Scientist: The target is the CRISPR system Cms protein Csm2 from Gammaproteobacteria.

Target sequence: MNTQEINLKKMSPDLLSDFAEKLAENLKKNKNTNKQTQIRKFYDELSMWNNKVQFSKDKQSEYEKNAIFIKMMKAKVAYAAARKSGGNYLVSEDFKNFFDELITQIEDCETLKNAKLFMEAVMGYCKYFEEKNKNR

Starting minibinder sequence: GDSEESLRELADFYKRQFNEAKQEFLEEGEPKLDDFEYEKEALLNTISALIVLSDSEAFKEELRQMYEAYKQEFDEIVNQ

Colleague: Every structure and outcome here is a computed prediction, not a measurement.

Scientist: What happens with E41M in the binder's second helix?

Colleague: The glutamate only grazes the target's Y79 and R83. With methionine, the modelled interface deteriorates sharply, so the starting design remains the incumbent, our best so far. The mutant cannot be placed reliably on the target, which leaves no new contacts to read. An acidic group near the positive R83 may matter even without close contact.

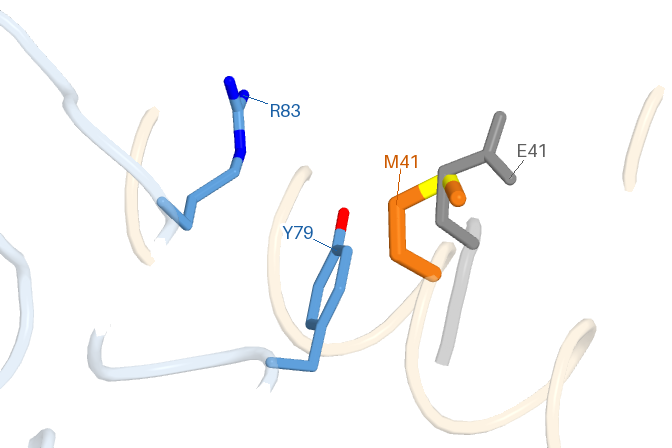
E41M beside target Y79 and R83, with the old side chain gray, the new one orange and target residues blue. Dashes in these pictures mark polar contacts in a single prediction; the text follows the consensus of the predictions, so the two can differ.

Scientist: What about Q17L, in the first helix?

Colleague: The glutamine hardly reaches the target's K41. Predicted binding is stronger with leucine, and this mutant becomes the incumbent. The leucine rests against K41. Lysine has a long hydrocarbon stem beneath its charged tip, which probably makes a good partner for a nonpolar side chain.

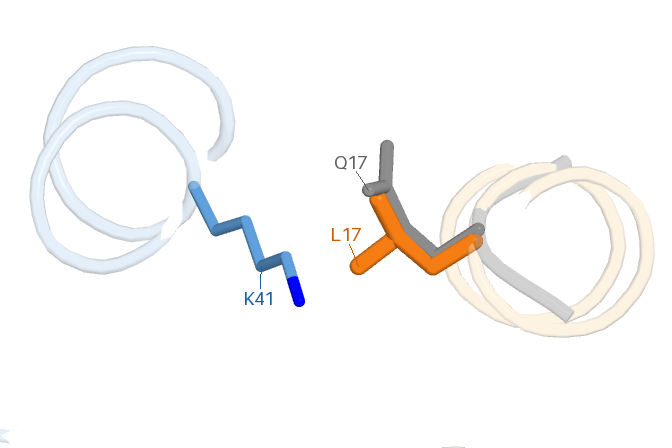
Q17L beside the target's K41.

Scientist: And phenylalanine at that position, L17F?

Colleague: It replaces the leucine lying against target K41, and the modelled interaction gets weaker, so leucine stays. The ring still meets K41, and contacts appear elsewhere, including binder A49 with target M72 and binder L50 with target F69. Those gains don't explain the decline, though a rigid ring may fit the lysine less well.

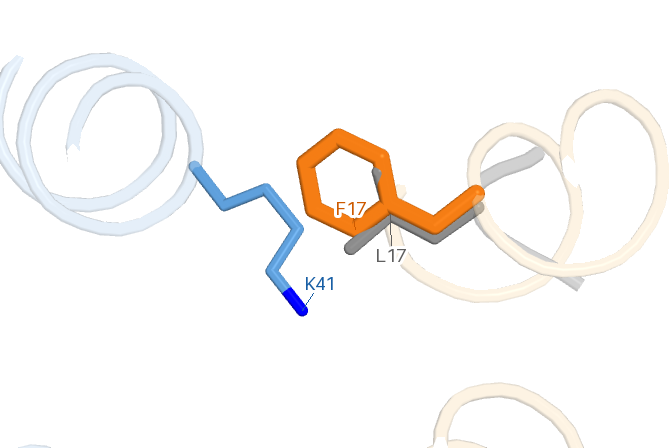
L17F beside the target's K41.

Scientist: How does A42M fare, in the second helix?

Colleague: The alanine has no consistent contact with the target. With methionine the modelled interface improves greatly, and the incumbent now carries Q17L/A42M. The longer side chain lies against the target's K76 and Y79, plausibly filling space that alanine leaves empty. Elsewhere, binder Y38 gains a hydrogen bond to target Q38, while binder Y14 loses its bond to K76.

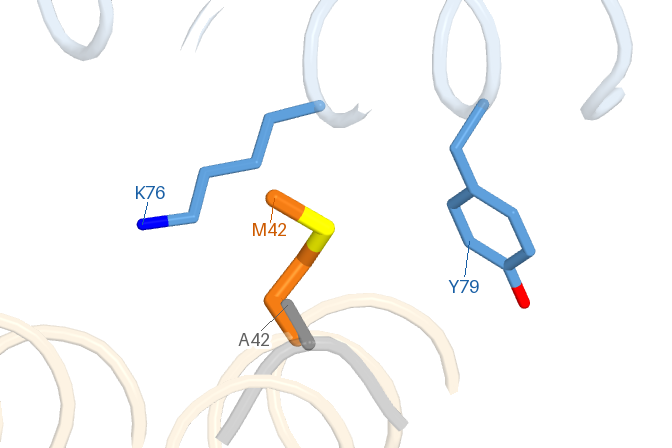
A42M with the target's K76 and Y79.

Scientist: What does E5Q/N45V do, with a substitution in each of those helices?

Colleague: Binder E5 forms a salt bridge with target K52, while N45 has no regular partner on the target. Predicted binding is much weaker, and neither substitution is kept. The glutamine only brushes K52, and the valine makes no lasting contact. Losing the charge pair is a plausible cause, but valine also favors helices rather poorly, and the effects can't be separated.

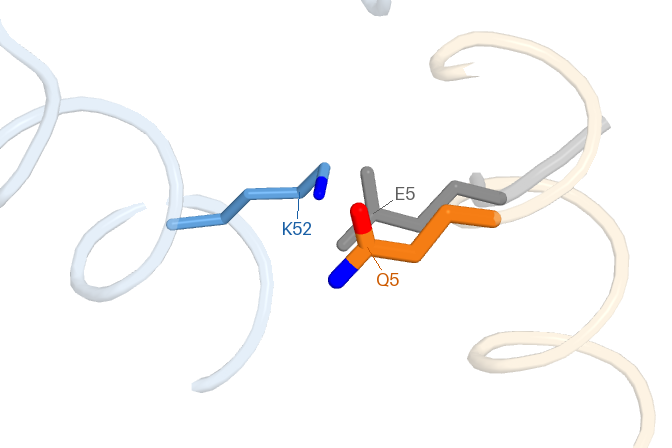
E5Q beside the target's K52.

Scientist: Suppose binder position 17 carries a negative charge, with L17D?

Colleague: The leucine there leans on target K41. Exchanging it for aspartate makes the modelled interaction far weaker, so the incumbent holds. Aspartate touches the lysine but forms no salt bridge. It probably gives up nonpolar contact and pays to shed water without a compensating charge pair.

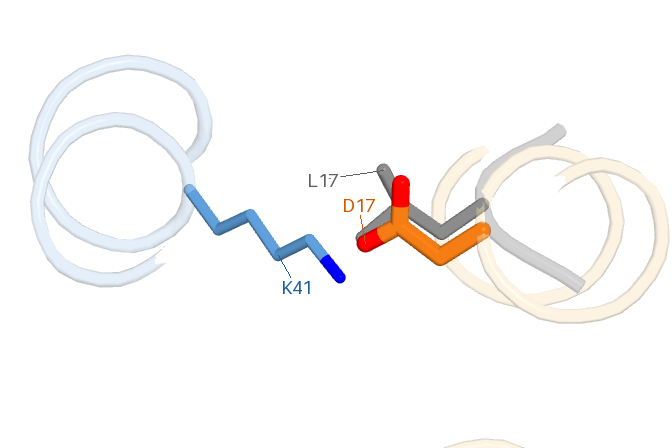
L17D beside the target's K41.

Scientist: What about S6I, near the start of the first helix?

Colleague: The serine sits against the target's W49 and F69 and hydrogen-bonds to its N66. The modelled interface deteriorates badly, and serine is retained. Isoleucine touches those same residues and target K52, but it cannot make the hydrogen bond, and binder E5 loses its salt bridge to K52. A bulky, branched group seems to crowd a site suited to a small polar one.

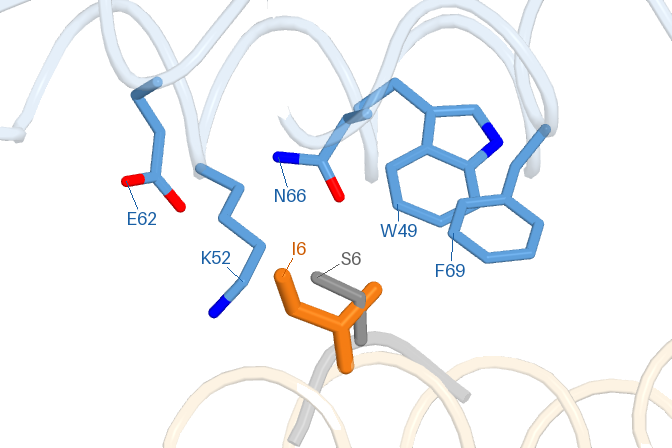
S6I among the target's W49, K52, E62, N66 and F69.

Scientist: And S6L/E41P together?

Colleague: Binder S6 has that bond to target N66 beside the aromatic rings, and in the incumbent binder E41 rests on target Y79. Predicted binding is far weaker, so both substitutions are dropped. No dependable bound arrangement emerges. Leucine could crowd the serine's site and proline could disrupt the second helix, but neither can be singled out.

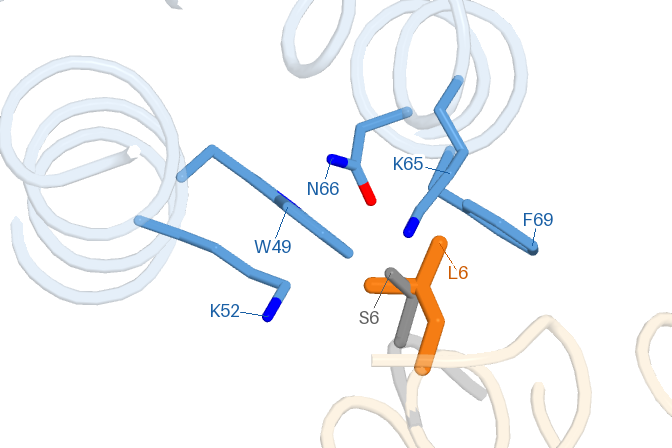
S6L among the target's W49, K52, K65, N66 and F69.

Scientist: How does L7D/E41W compare?

Colleague: L7, in the binder's first helix, contacts target F69, while binder E41 contacts target Y79. The modelled interaction gets much weaker, leaving the incumbent in place. The mutant's position on the target is too uncertain to assign contacts. A charge beside the nonpolar F69 could be costly, as could replacing the glutamate with a bulky ring system.

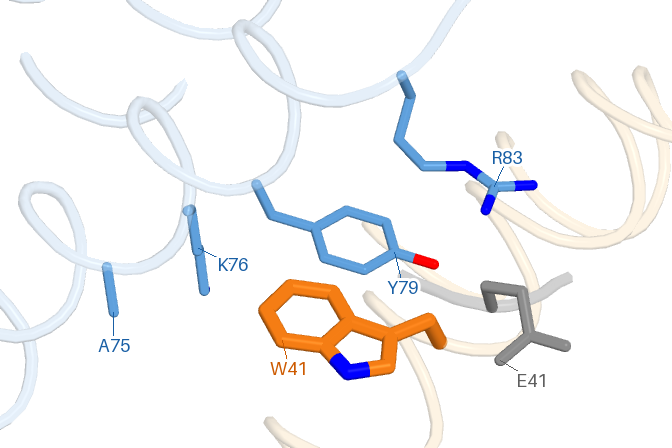
E41W with the target's A75, K76, Y79 and R83.

Scientist: What comes of S6E/Y38W?

Colleague: Binder S6 bonds to target N66 beside W49 and F69. Y38, in the binder's second helix, hydrogen-bonds to target Q38 and nestles among the target's Y79, A80, R83 and L90. The modelled interface deteriorates severely, and the pair is discarded. Without a trustworthy model of this complex, I can only suggest that one or both larger side chains overfill a snug site.

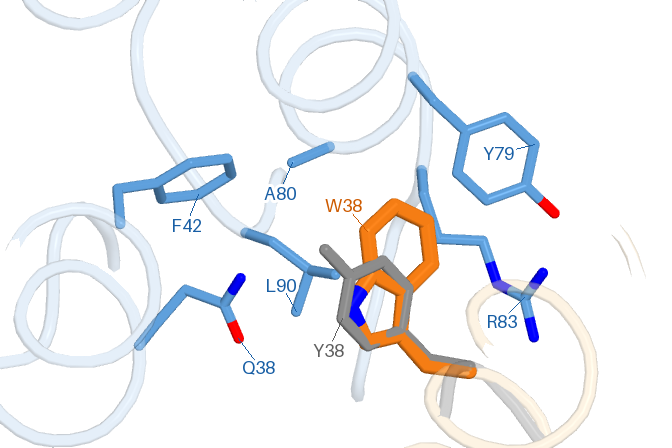
Y38W, laid onto the incumbent's pose, with the target's Q38, F42, Y79, A80, R83 and L90.

Scientist: And D34N/Y38F, both in the second helix?

Colleague: Binder D34 touches S85 in a target loop and hydrogen-bonds to the backbone of neighboring G86, while binder Y38 bonds to target Q38. Predicted binding is much weaker, so the incumbent stands. Phenylalanine keeps the ring's packing but loses the Q38 bond. Asparagine trades the G86 bond for bonds to the target's R83, S85 and K84 backbone. The missing hydroxyl or the lost negative charge near this basic loop could be responsible.

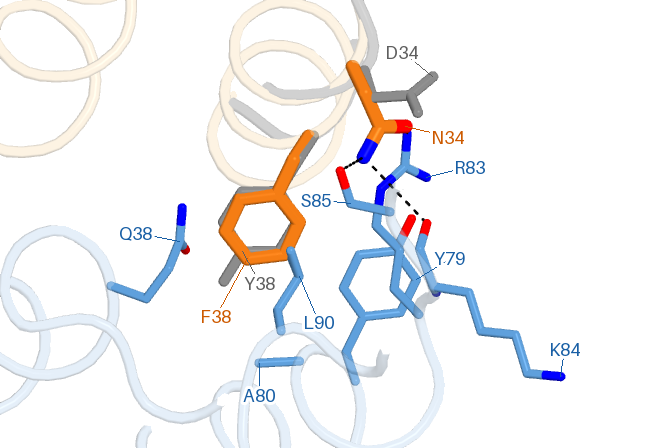
D34N/Y38F with the target's Q38, Y79, A80, R83, K84, S85 and L90.

Scientist: Back in the first helix, what does L17Y give?

Colleague: Tyrosine takes over from the leucine against target K41, and the modelled interaction becomes far weaker. Leucine stays. The tyrosine keeps the K41 contact and adds a hydrogen bond to target D44, so the contacts alone don't account for the drop. Together with phenylalanine, it suggests that aromatic rings suit this spot less well than leucine.

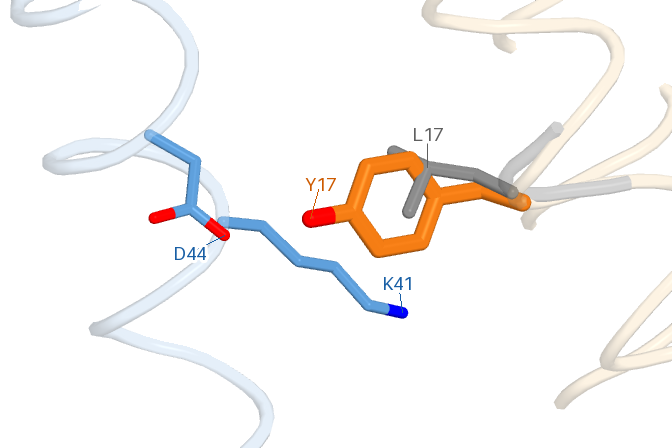
L17Y with the target's K41 and D44.

Scientist: What about E41F on its own?

Colleague: The glutamate lies against target Y79. With phenylalanine there is a large deterioration in the modelled interface, and the substitution is not kept. The new ring also meets Y79, but binder M42 loses its contact with that tyrosine. As with E41M, removing the acid near target R83 may be costly, and here the ring may also compete with its neighbor.

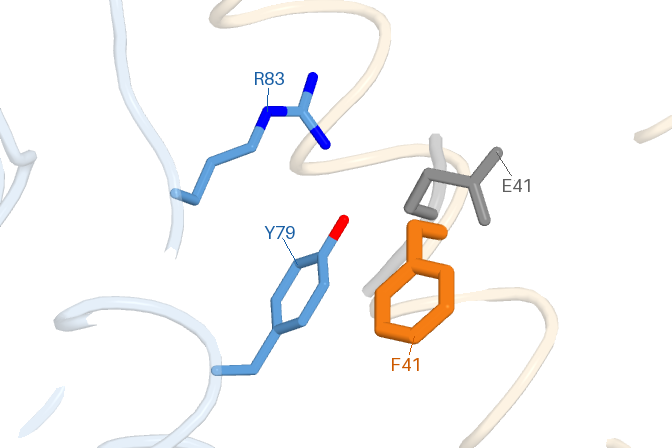
E41F with the target's Y79 and R83.

Scientist: And E37Q, one helical turn away?

Colleague: Binder E37 makes a salt bridge with target R83. Predicted binding is about the same, so the incumbent keeps its glutamate. Glutamine still lies against R83 without the charge pair, which suggests that this particular bridge contributes little.

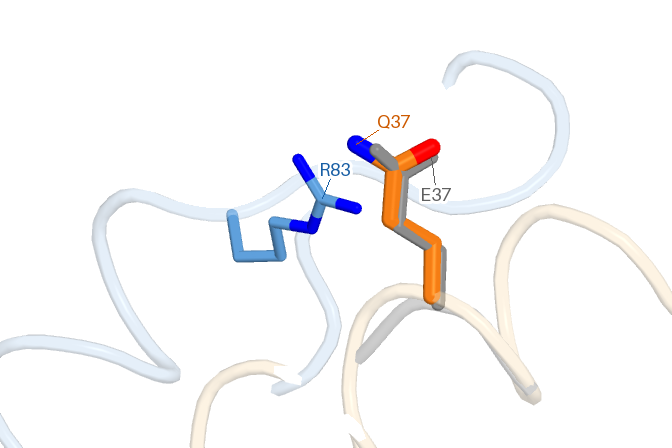
E37Q beside the target's R83.

Scientist: How does L7M/E41D fare?

Colleague: Binder L7 rests on target F69, and binder E41 on target Y79. The modelled interface improves, and both substitutions join Q17L/A42M in the incumbent. Methionine keeps the F69 contact. Aspartate still touches Y79, hydrogen-bonds to it, and forms a salt bridge with target R83, while binder E37 loses its own. The shorter acid seems to position its charge better, although the gain can't be assigned to either substitution alone.

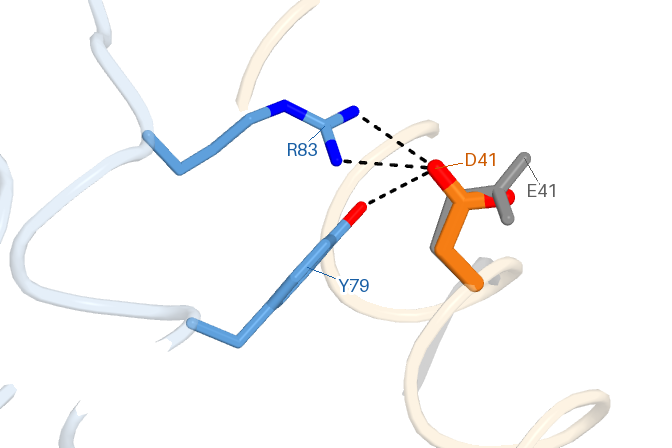
E41D with the target's Y79 and R83.

Scientist: What happens with A49D, farther along the second helix?

Colleague: The alanine just skims target M72. The modelled interaction is essentially unchanged, and the substitution isn't carried forward. Aspartate makes fuller contact with M72, but a charged group has little to offer methionine. Perhaps the position is exposed enough to tolerate either side chain.

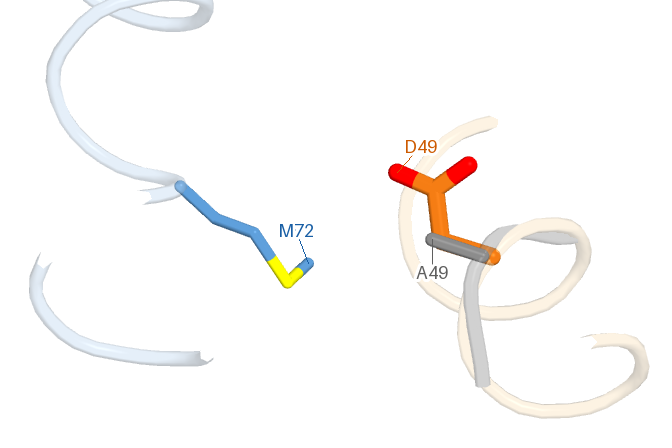
A49D beside the target's M72.

Scientist: And M42Y/L50M, in the same helix?

Colleague: Binder M42 lies across the target's K76 and Y79, and binder L50 touches target F69. Predicted binding comes out far weaker, so neither is adopted. Both new residues retain those partners, and the tyrosine adds a hydrogen bond to the K76 backbone. However, binder E5 loses its bridge to target K52, binder S6 its contact with F69, and binder D34 its bond to target G86. These scattered losses suggest a shift of the whole binder, which either substitution might cause.

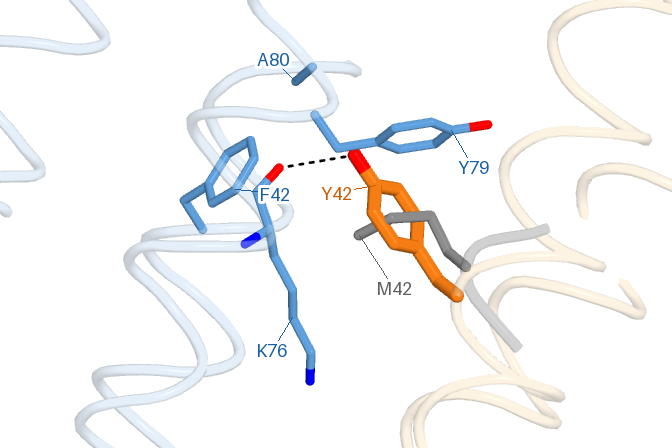
M42Y with the target's F42, K76, Y79 and A80.

Scientist: What does E39Y do?

Colleague: This glutamate in the second helix forms a salt bridge with target K41. The modelled interface deteriorates with tyrosine, and the incumbent remains. The new side chain leans on K41 and hydrogen-bonds to target Q38, while binder Y38 loses its bond to that residue. The mutant appears to give up a charge pair merely to move a hydrogen bond.

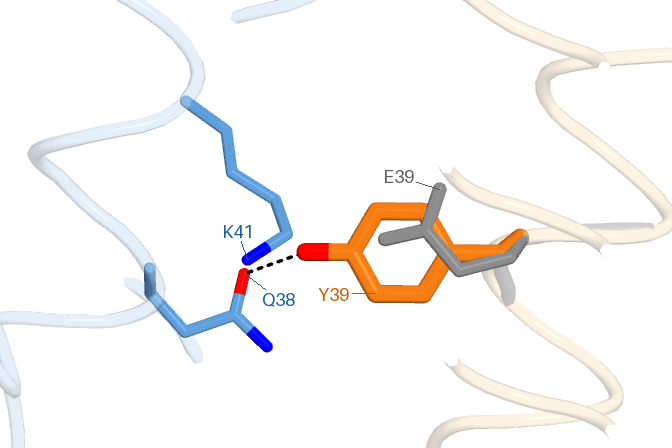
E39Y with the target's Q38 and K41.

Scientist: And next door, Y38L?

Colleague: The tyrosine bonds to target Q38 and fits among the target's Y79, A80, R83 and L90. With leucine the modelled interaction gets weaker, so tyrosine stays. Leucine reaches only Y79 and L90, and binder D34 and D35 lose their hydrogen bonds to the target loop, although binder E37 regains its bridge to R83. Leucine is probably too short to fill the site, and it has no hydroxyl to offer.

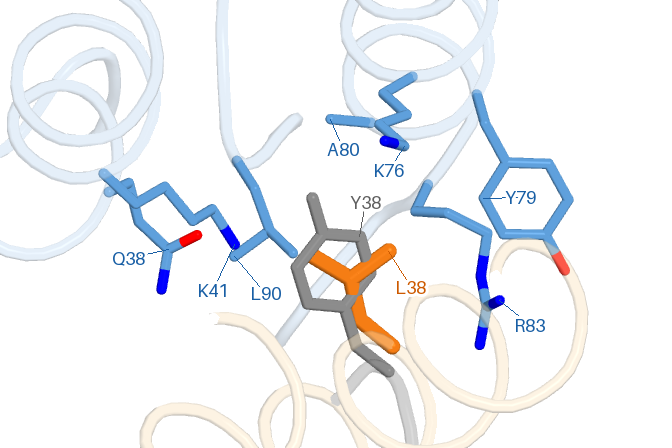
Y38L with the target's Q38, K41, K76, Y79, A80, R83 and L90.

Scientist: Which design ranks best overall?

Colleague: The incumbent with L7M/Q17L/E41D/A42M. Its predicted binding is far stronger than the starting design's, and its interface is modelled with confidence.

Final sequence: GDSEESMRELADFYKRLFNEAKQEFLEEGEPKLDDFEYEKDMLLNTISALIVLSDSEAFKEELRQMYEAYKQEFDEIVNQ

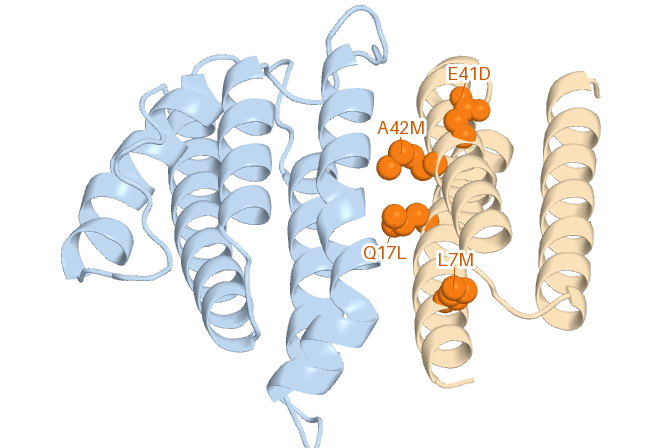
The whole final complex, with the target pale blue, the binder pale orange and side chains that differ from the start as orange spheres.

Scientist: So what does this target want from a binder?

Colleague: The predictions favor two helices that combine close packing with well-placed acids. On the first, binder S6, M7 and L10 cover the target's aromatic patch around W49 and F69, helped by L50 and L53 from the second. Serine is preferred at position 6, probably because it is small and can hydrogen-bond. Binder F13 and Y14 lie against target E45, binder E5 and E9 pair with target K52, and leucine is the best option tried at position 17, against target K41.

On the second helix, they favor tyrosine at 38 for its ring and hydroxyl, and flexible methionine at 42 against the target's K76 and Y79. Position 41 appears to need an acid near target Y79 and R83, with aspartate ranking best in the company of binder M7. Binder E39 pairs with target K41, and binder D34 and D35 hold the loop around target S85. Binder positions 37 and 49 tolerate the substitutions tried.

The predictions argue against bulk at binder position 6, rings or aspartate at 17, leucine at 38, tyrosine at 39, and nonpolar replacements at 41. They also caution against judging by added contacts alone, since several mutants gain a hydrogen bond while the modelled interface as a whole deteriorates.